# Substitutions in a minibinder against SecB

A tyrosine on a helix is the most distinctive residue at this site on SecB, the bacterial protein-export chaperone. All structures and binding changes described here come from computation, and none is measured in the lab.

The target sequence: MSEQNNTEMSFQIQRIYTKDISFEAPNAPQVFQKEWEPEVKLDLDTASSQLADDVYEVVLRVTVTATVGEDSAFLCEVQQAGIFSVGGIDGTQMAHCLGAYCPNILFPYARECITSLVARGTFPQLNLAPVNFDALFMNYLQQSEGAAQQQDA

The starting 92-residue minibinder: GLARSLLRRLLRLLRRRGVDAEVEAEGNVVRVTLPKSQVEAAFFVEQDGELYLVFIFKDGSALKMQLDSRVKRYSVEEDDNGYITVTIEFRQ

In silico complex, binder last:
Amino acid sequence: MSEQNNTEMSFQIQRIYTKDISFEAPNAPQVFQKEWEPEVKLDLDTASSQLADDVYEVVLRVTVTATVGEDSAFLCEVQQAGIFSVGGIDGTQMAHCLGAYCPNILFPYARECITSLVARGTFPQLNLAPVNFDALFMNYLQQSEGAAQQQDA
Amino acid sequence: GLARSLLRRLLRLLRRRGVDAEVEAEGNVVRVTLPKSQVEAAFFVEQDGELYLVFIFKDGSALKMQLDSRVKRYSVEEDDNGYITVTIEFRQ
């Protein structure tokens, strides 16, 4: 009995690069006099576009907002991107690849960039928690039926 | 406060994408209304004790926003008029 086939799926990282970086501290220097007890919020924006047959750009935009009291301490944003060759899959598998797998690969690079930018503003070190983009995909599948959602937190 | 801060974040992020969203803040409640013609889905995800508001857009792109831990109540409703309404209430 012979082995019939390997999988036809293919995946290759062609390039990982930063498309855009921004950092601002709109309330410096006054914010430095306040006790450092920030509220930090993370916003993640993912997008993909097809460049050629089996070739995609995936862009992960990570936005970090830190506030002290009612004042913004800093706003930091990074667009981290990659070019990926993805073949032999389609439909849901492709959606998971572009919407979760690729962003998971990109996030550590964006996290490193953000950490560096925050330090350049002389703010205390920011350690972003790991982000699980697979959960985004799984919840999207559940929400594809358009069900209402309500919960006390 | 928390509601006004979230309103500003929502407007900035959604307008950047060209989404025709209406965002209102009234007291400690934020309401965002989004056209189904531009937004495929909106929902909430809890991960590692953090609450996220997630939008999936018609082009397949996504926005995931981390919410403050002081969220008291939240909901998502879709209507027959082609809109999705997201409501978030913060503790006072």

Target residues are marked as SecB's, and all others belong to the binder.

## Ala62Phe/Gln66Leu/Asp68Ser

When Ala62Phe/Gln66Leu/Asp68Ser is introduced into the starting design, predicted binding is essentially unchanged. The substitutions make strand 5 more hydrophobic and remove a loop charge. Neither design can be placed reliably on SecB, and the start remains the running best.

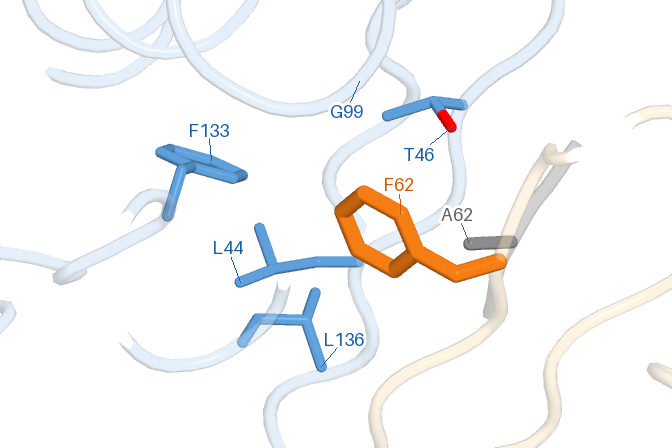
Ala62Phe is shown with the old side chain in gray, the new in orange, and SecB residues, including Leu44, Thr46 and Phe133, in blue. The close-ups each come from a single predicted structure, whose polar contacts are dashed; the text goes by what most predictions agree on, which may be fewer bonds.

## Phe43Leu/Ile56Phe/Asp68Thr

Under Phe43Leu/Ile56Phe/Asp68Thr, predicted affinity goes down. Strand 3 loses an aromatic ring, strand 4 gains one, and a loop loses an acid. Without a dependable pose, contacts cannot explain the decline.

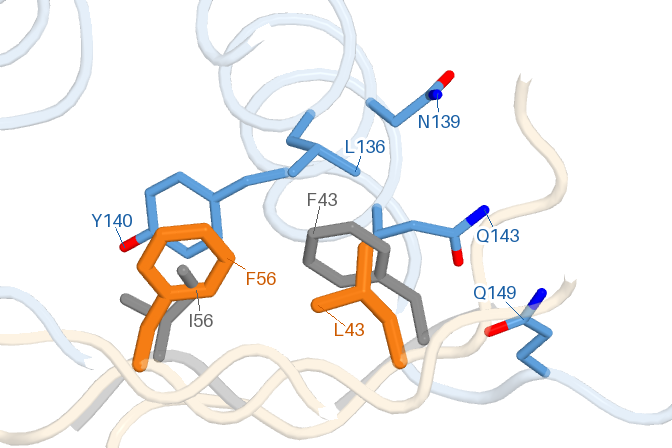
Phe43Leu/Ile56Phe appears with SecB's Leu136, Asn139 and Tyr140.

## Leu13Lys/Lys64Gln/Met65Lys

In a word, the prediction for Leu13Lys/Lys64Gln/Met65Lys is worse. Lysines replace hydrophobic residues on helix 1 and strand 5, while position 64 loses its charge. The binder's placement is still uncertain, so the cause is too.

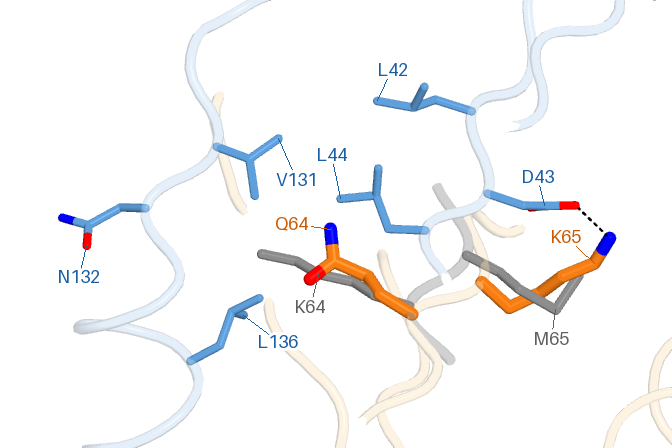
Lys64Gln/Met65Lys appears with SecB's Leu42, Asp43 and Leu44.

## Tyr52Trp/Ser61Thr/Ala62Met

Tyr52Trp/Ser61Thr/Ala62Met amounts to a large predicted improvement and becomes the running best. The binder now takes a defined position, with Trp52 on strand 4 resting against SecB's Leu44. On strand 5, Thr61 meets SecB's Thr46 and Ala47. Met62 forms a backbone hydrogen bond with SecB's Thr46 and reaches the target's Phe137 and Tyr140.

Added nonpolar surface plausibly helps seat the strand, though this variant cannot separate the contributions of the three substitutions.

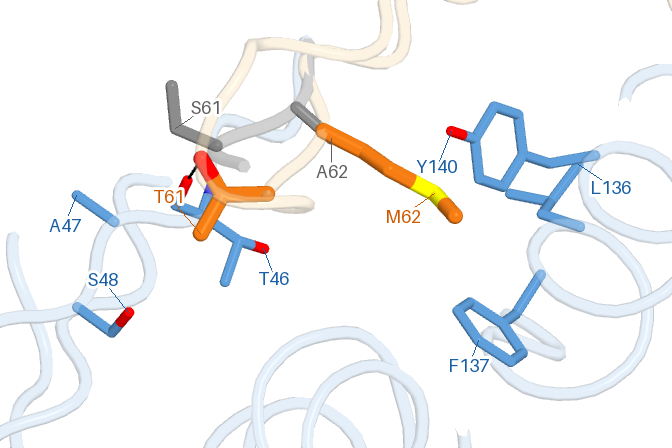
Ser61Thr/Ala62Met appears with SecB's Thr46, Ala47, Phe137 and Tyr140.

## Met65Gly

Met65Gly registers a drop in predicted affinity. On strand 5, methionine lies against SecB's Asp43, which glycine only grazes. The binder shifts, and Asp68 loses its salt bridge to SecB's Lys41. Glycine probably costs both packing and strand rigidity.

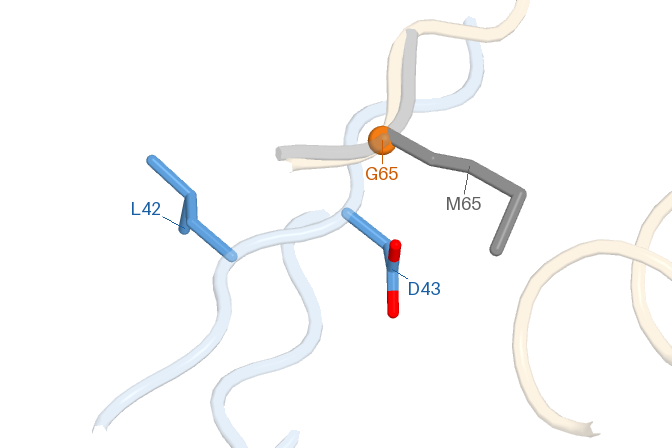
Met65Gly is shown with SecB's Leu42 and Asp43.

## Glu40Val

The Glu40Val variant seems, as modelled, to bind less strongly than the running best. Glu40, on strand 3, has no consistent partner, and valine merely brushes SecB's Tyr140. Phe43 and Phe44 gain contacts, so the interface offers no clear reason for the loss.

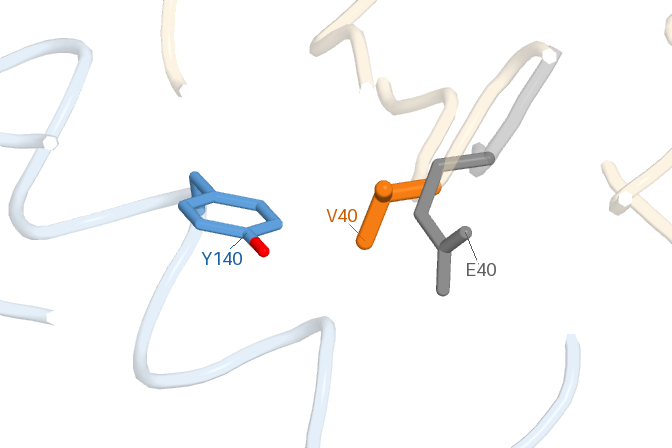
Glu40Val is shown with SecB's Tyr140.

## Arg12Phe/Arg16His/Phe43Tyr

When Arg12Phe/Arg16His/Phe43Tyr enters the running best, predicted binding is greatly weakened. Beforehand, Arg12 on helix 1 skims SecB's Leu75, Arg16 forms a salt bridge with SecB's Glu77, and Phe43 leans on SecB's Tyr140 and Gln143. Afterward, no reliable pose remains. Removing positive charge opposite an acidic surface may be responsible, but so may the added hydroxyl.

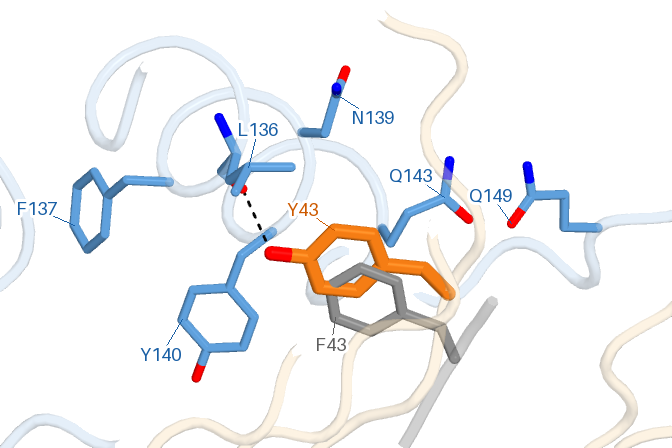
Phe43Tyr appears with SecB's Asn139, Tyr140 and Gln143.

## Leu2Arg

Under Leu2Arg, computed affinity holds steady. Leucine, near the start of helix 1, hardly reaches SecB's Glu39, whereas arginine forms a salt bridge with it. That pairing may only repay the cost of displacing water, and the substitution is not kept.

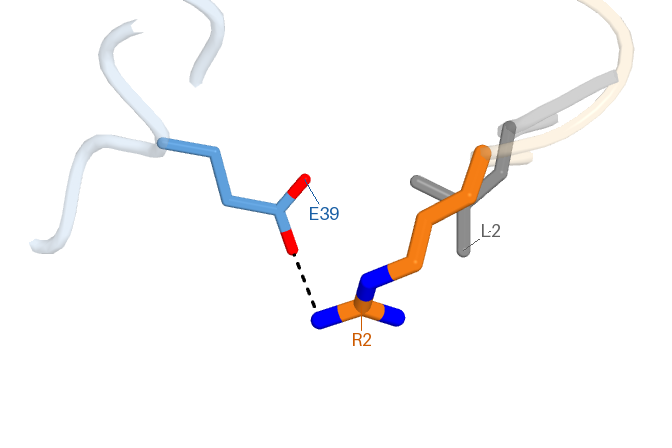
Leu2Arg is shown with SecB's Glu39.

## Arg9His/Ala41Leu/Met62Tyr

The one-word prediction for Arg9His/Ala41Leu/Met62Tyr is worse. On helix 1, histidine offers a hydrogen bond in place of arginine's salt bridge to SecB's Asp43. Leu41 adds strand 3 packing against SecB's Tyr140 and Gln143. Tyr62 keeps the backbone pairing but leaves SecB's Phe137 and Tyr140 for the target's Thr46, Gly99, Phe133 and Leu136.

The binder moves, separating Asp68 from SecB's Lys41. The new contacts apparently fail to offset those lost.

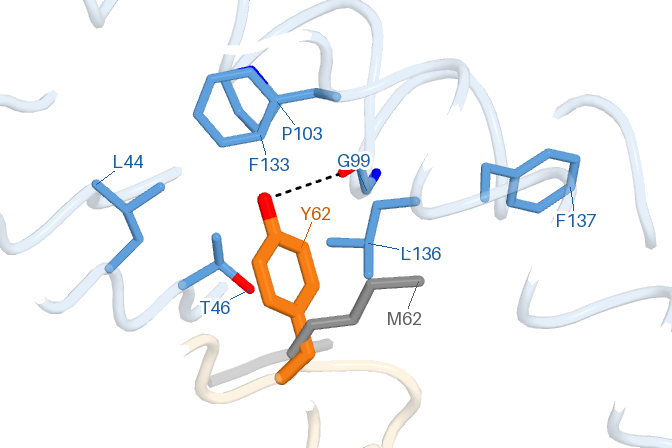
Met62Tyr appears with SecB's Thr46, Gly99, Phe133 and Leu136.

## Thr61Ser/Lys64Pro/Gln66Leu

Thr61Ser/Lys64Pro/Gln66Leu amounts to a large predicted setback. In the running best, Thr61 sits against SecB's Thr46 and Ala47, while the backbones of Lys64 and Gln66 pair with SecB's Leu44 and Leu42. The variant has no dependable pose. Proline is a plausible cause, since it lacks the amide hydrogen used in strand pairing, but its effect is not isolated.

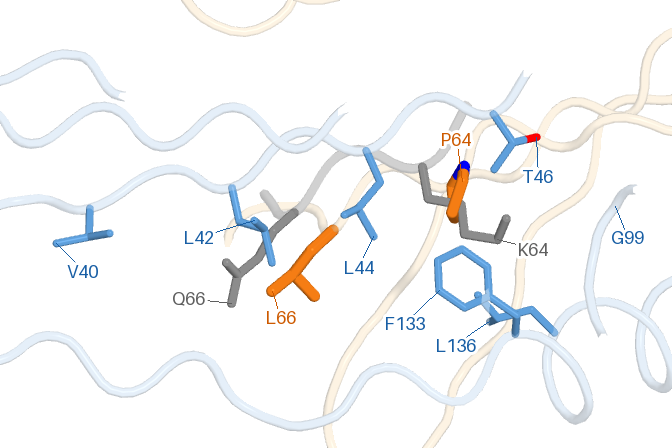
Lys64Pro/Gln66Leu appears with SecB's Leu42, Leu44 and Leu136.

## Arg9Trp/Leu63Tyr/Met65Arg

Arg9Trp/Leu63Tyr/Met65Arg registers a steep fall in predicted affinity. It removes Arg9's salt bridge to SecB's Asp43 and replaces Leu63 and Met65, which lie against SecB's Asp45 and Asp43. The binder can no longer be placed with confidence, perhaps because the larger side chains crowd this face of the paired strands.

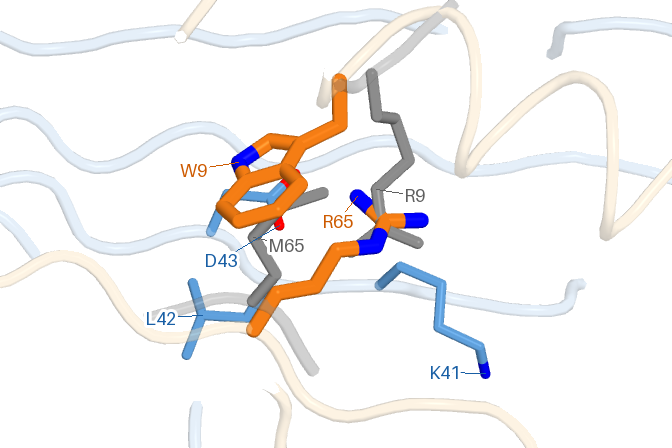
Arg9Trp/Met65Arg is laid onto the earlier design's pose, with SecB's Lys41, Leu42 and Asp43.

## Gln66Leu

The Gln66Leu variant appears, by computation, to bind far more strongly, and it becomes the running best. Leucine gives up glutamine's side-chain hydrogen bond to SecB's Leu42 but keeps the backbone pairing and packing there. A nonpolar neighbor likely suits that target leucine better.

The pose also adjusts: Arg12 forms a salt bridge with SecB's Asp43, and Arg16 trades SecB's Glu77 for its Asp45. In the earlier variants containing Gln66Leu, the other residues present presumably mask this benefit.

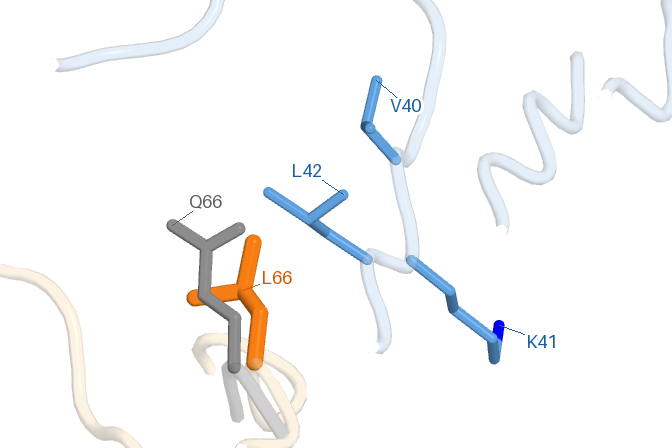
Gln66Leu is shown with SecB's Val40, Lys41 and Leu42.

## Thr61Ser

When Thr61Ser alone is introduced, modelled binding is sharply weakened. Threonine nestles against SecB's Thr46 and Ala47, but serine makes only glancing contact. Glu40 also loses a hydrogen bond to SecB's Tyr140, and Met62 loses contact with SecB's Leu136. Threonine's extra methyl group and preference for strands probably secure this end of strand 5.

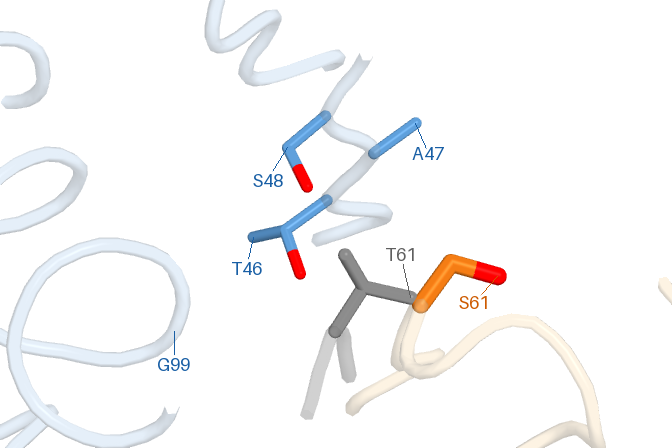
Thr61Ser is shown with SecB's Thr46, Ala47 and Ser48.

## Gln47Lys

Under Gln47Lys, expected affinity goes down steeply. Glutamine, on strand 3, lightly touches SecB's Pro130, and lysine finds no lasting partner. So small a change in contacts does not explain so large a loss.

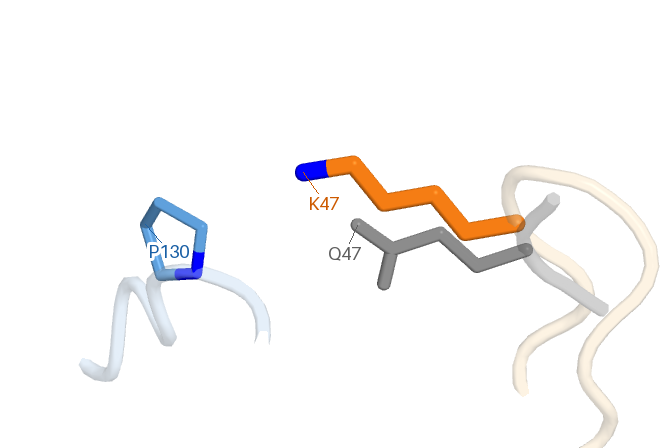
Gln47Lys is shown with SecB's Pro130.

## Lys64Leu

In a word, the prediction for Lys64Leu is better, making it the running best. Leucine retains lysine's backbone pairing with SecB's Leu44 and its packing against the target's Leu44 and Leu136. It also reaches SecB's Phe133, while Val45 gains contact with SecB's Leu136. This hydrophobic patch likely accommodates a branched hydrocarbon more readily than a charged amine.

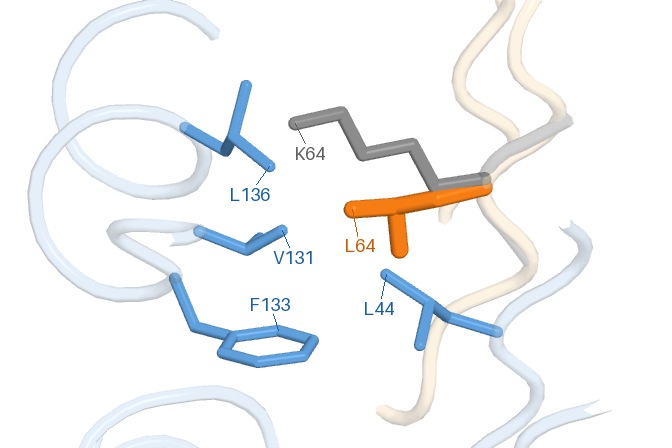
Lys64Leu appears with SecB's Leu44, Phe133 and Leu136.

## Val76Ser

Val76Ser amounts to a neutral change in predicted binding and is not kept. On strand 6, serine loses valine's packing against SecB's Gln149 but preserves the backbone hydrogen bond, suggesting that this packing contributes little.

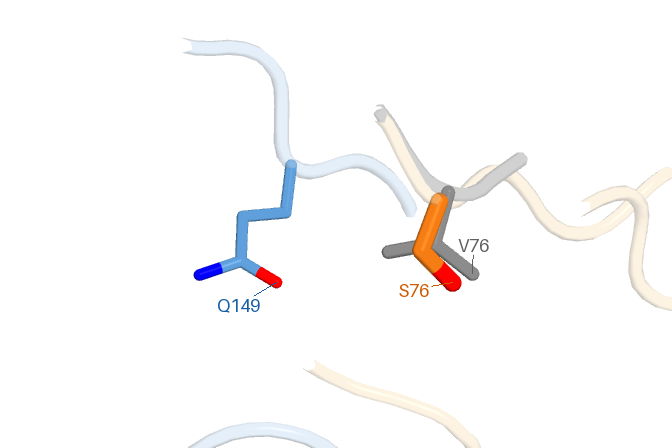
Val76Ser is shown with SecB's Gln149.

## Tyr52Trp/Ser61Thr/Ala62Met/Lys64Leu/Gln66Leu

The best design overall carries these five substitutions. It has a confidently modelled interface and is predicted to bind far better than the start.

Its sequence: GLARSLLRRLLRLLRRRGVDAEVEAEGNVVRVTLPKSQVEAAFFVEQDGELWLVFIFKDGTMLLMLLDSRVKRYSVEEDDNGYITVTIEFRQ

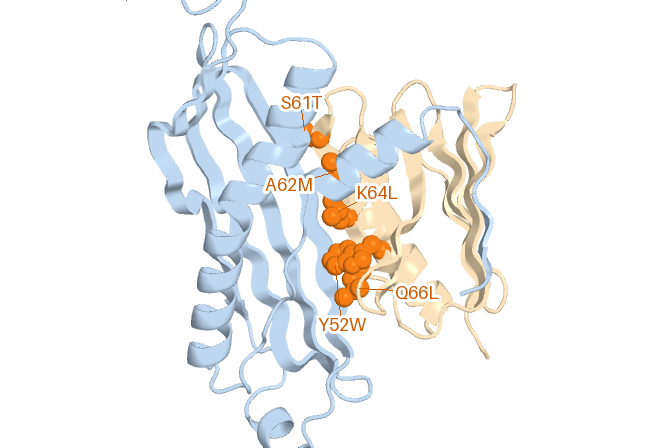
The whole final complex shows SecB in pale blue and the binder in pale orange, with side chains that differ from the start as orange spheres.

## What SecB wants from a binder

The predictions favor a strand whose backbone at positions 62, 64 and 66 pairs with SecB's Thr46, Leu44 and Leu42. Single substitutions support leucine at 64 and 66, threonine over serine at 61, and methionine over glycine at 65. Trp52 and Met62 extend the hydrophobic contact, though neither is tested alone.

Around that strand, the favored design sets Glu40, Ala41, Phe43 and Ile56 against SecB's Tyr140 and pairs strand 6 with the target's tail. Arginines at 9, 12, 16 and 17 meet SecB's Asp43 and Asp45, although their individual worth is untested.

The predictions argue against valine at 40 and lysine at 47, for reasons that remain unclear. Combined substitutions also caution, less conclusively, against proline in strand 5, removal of the interface arginines on helix 1, and extra bulk at 9, 63 and 65.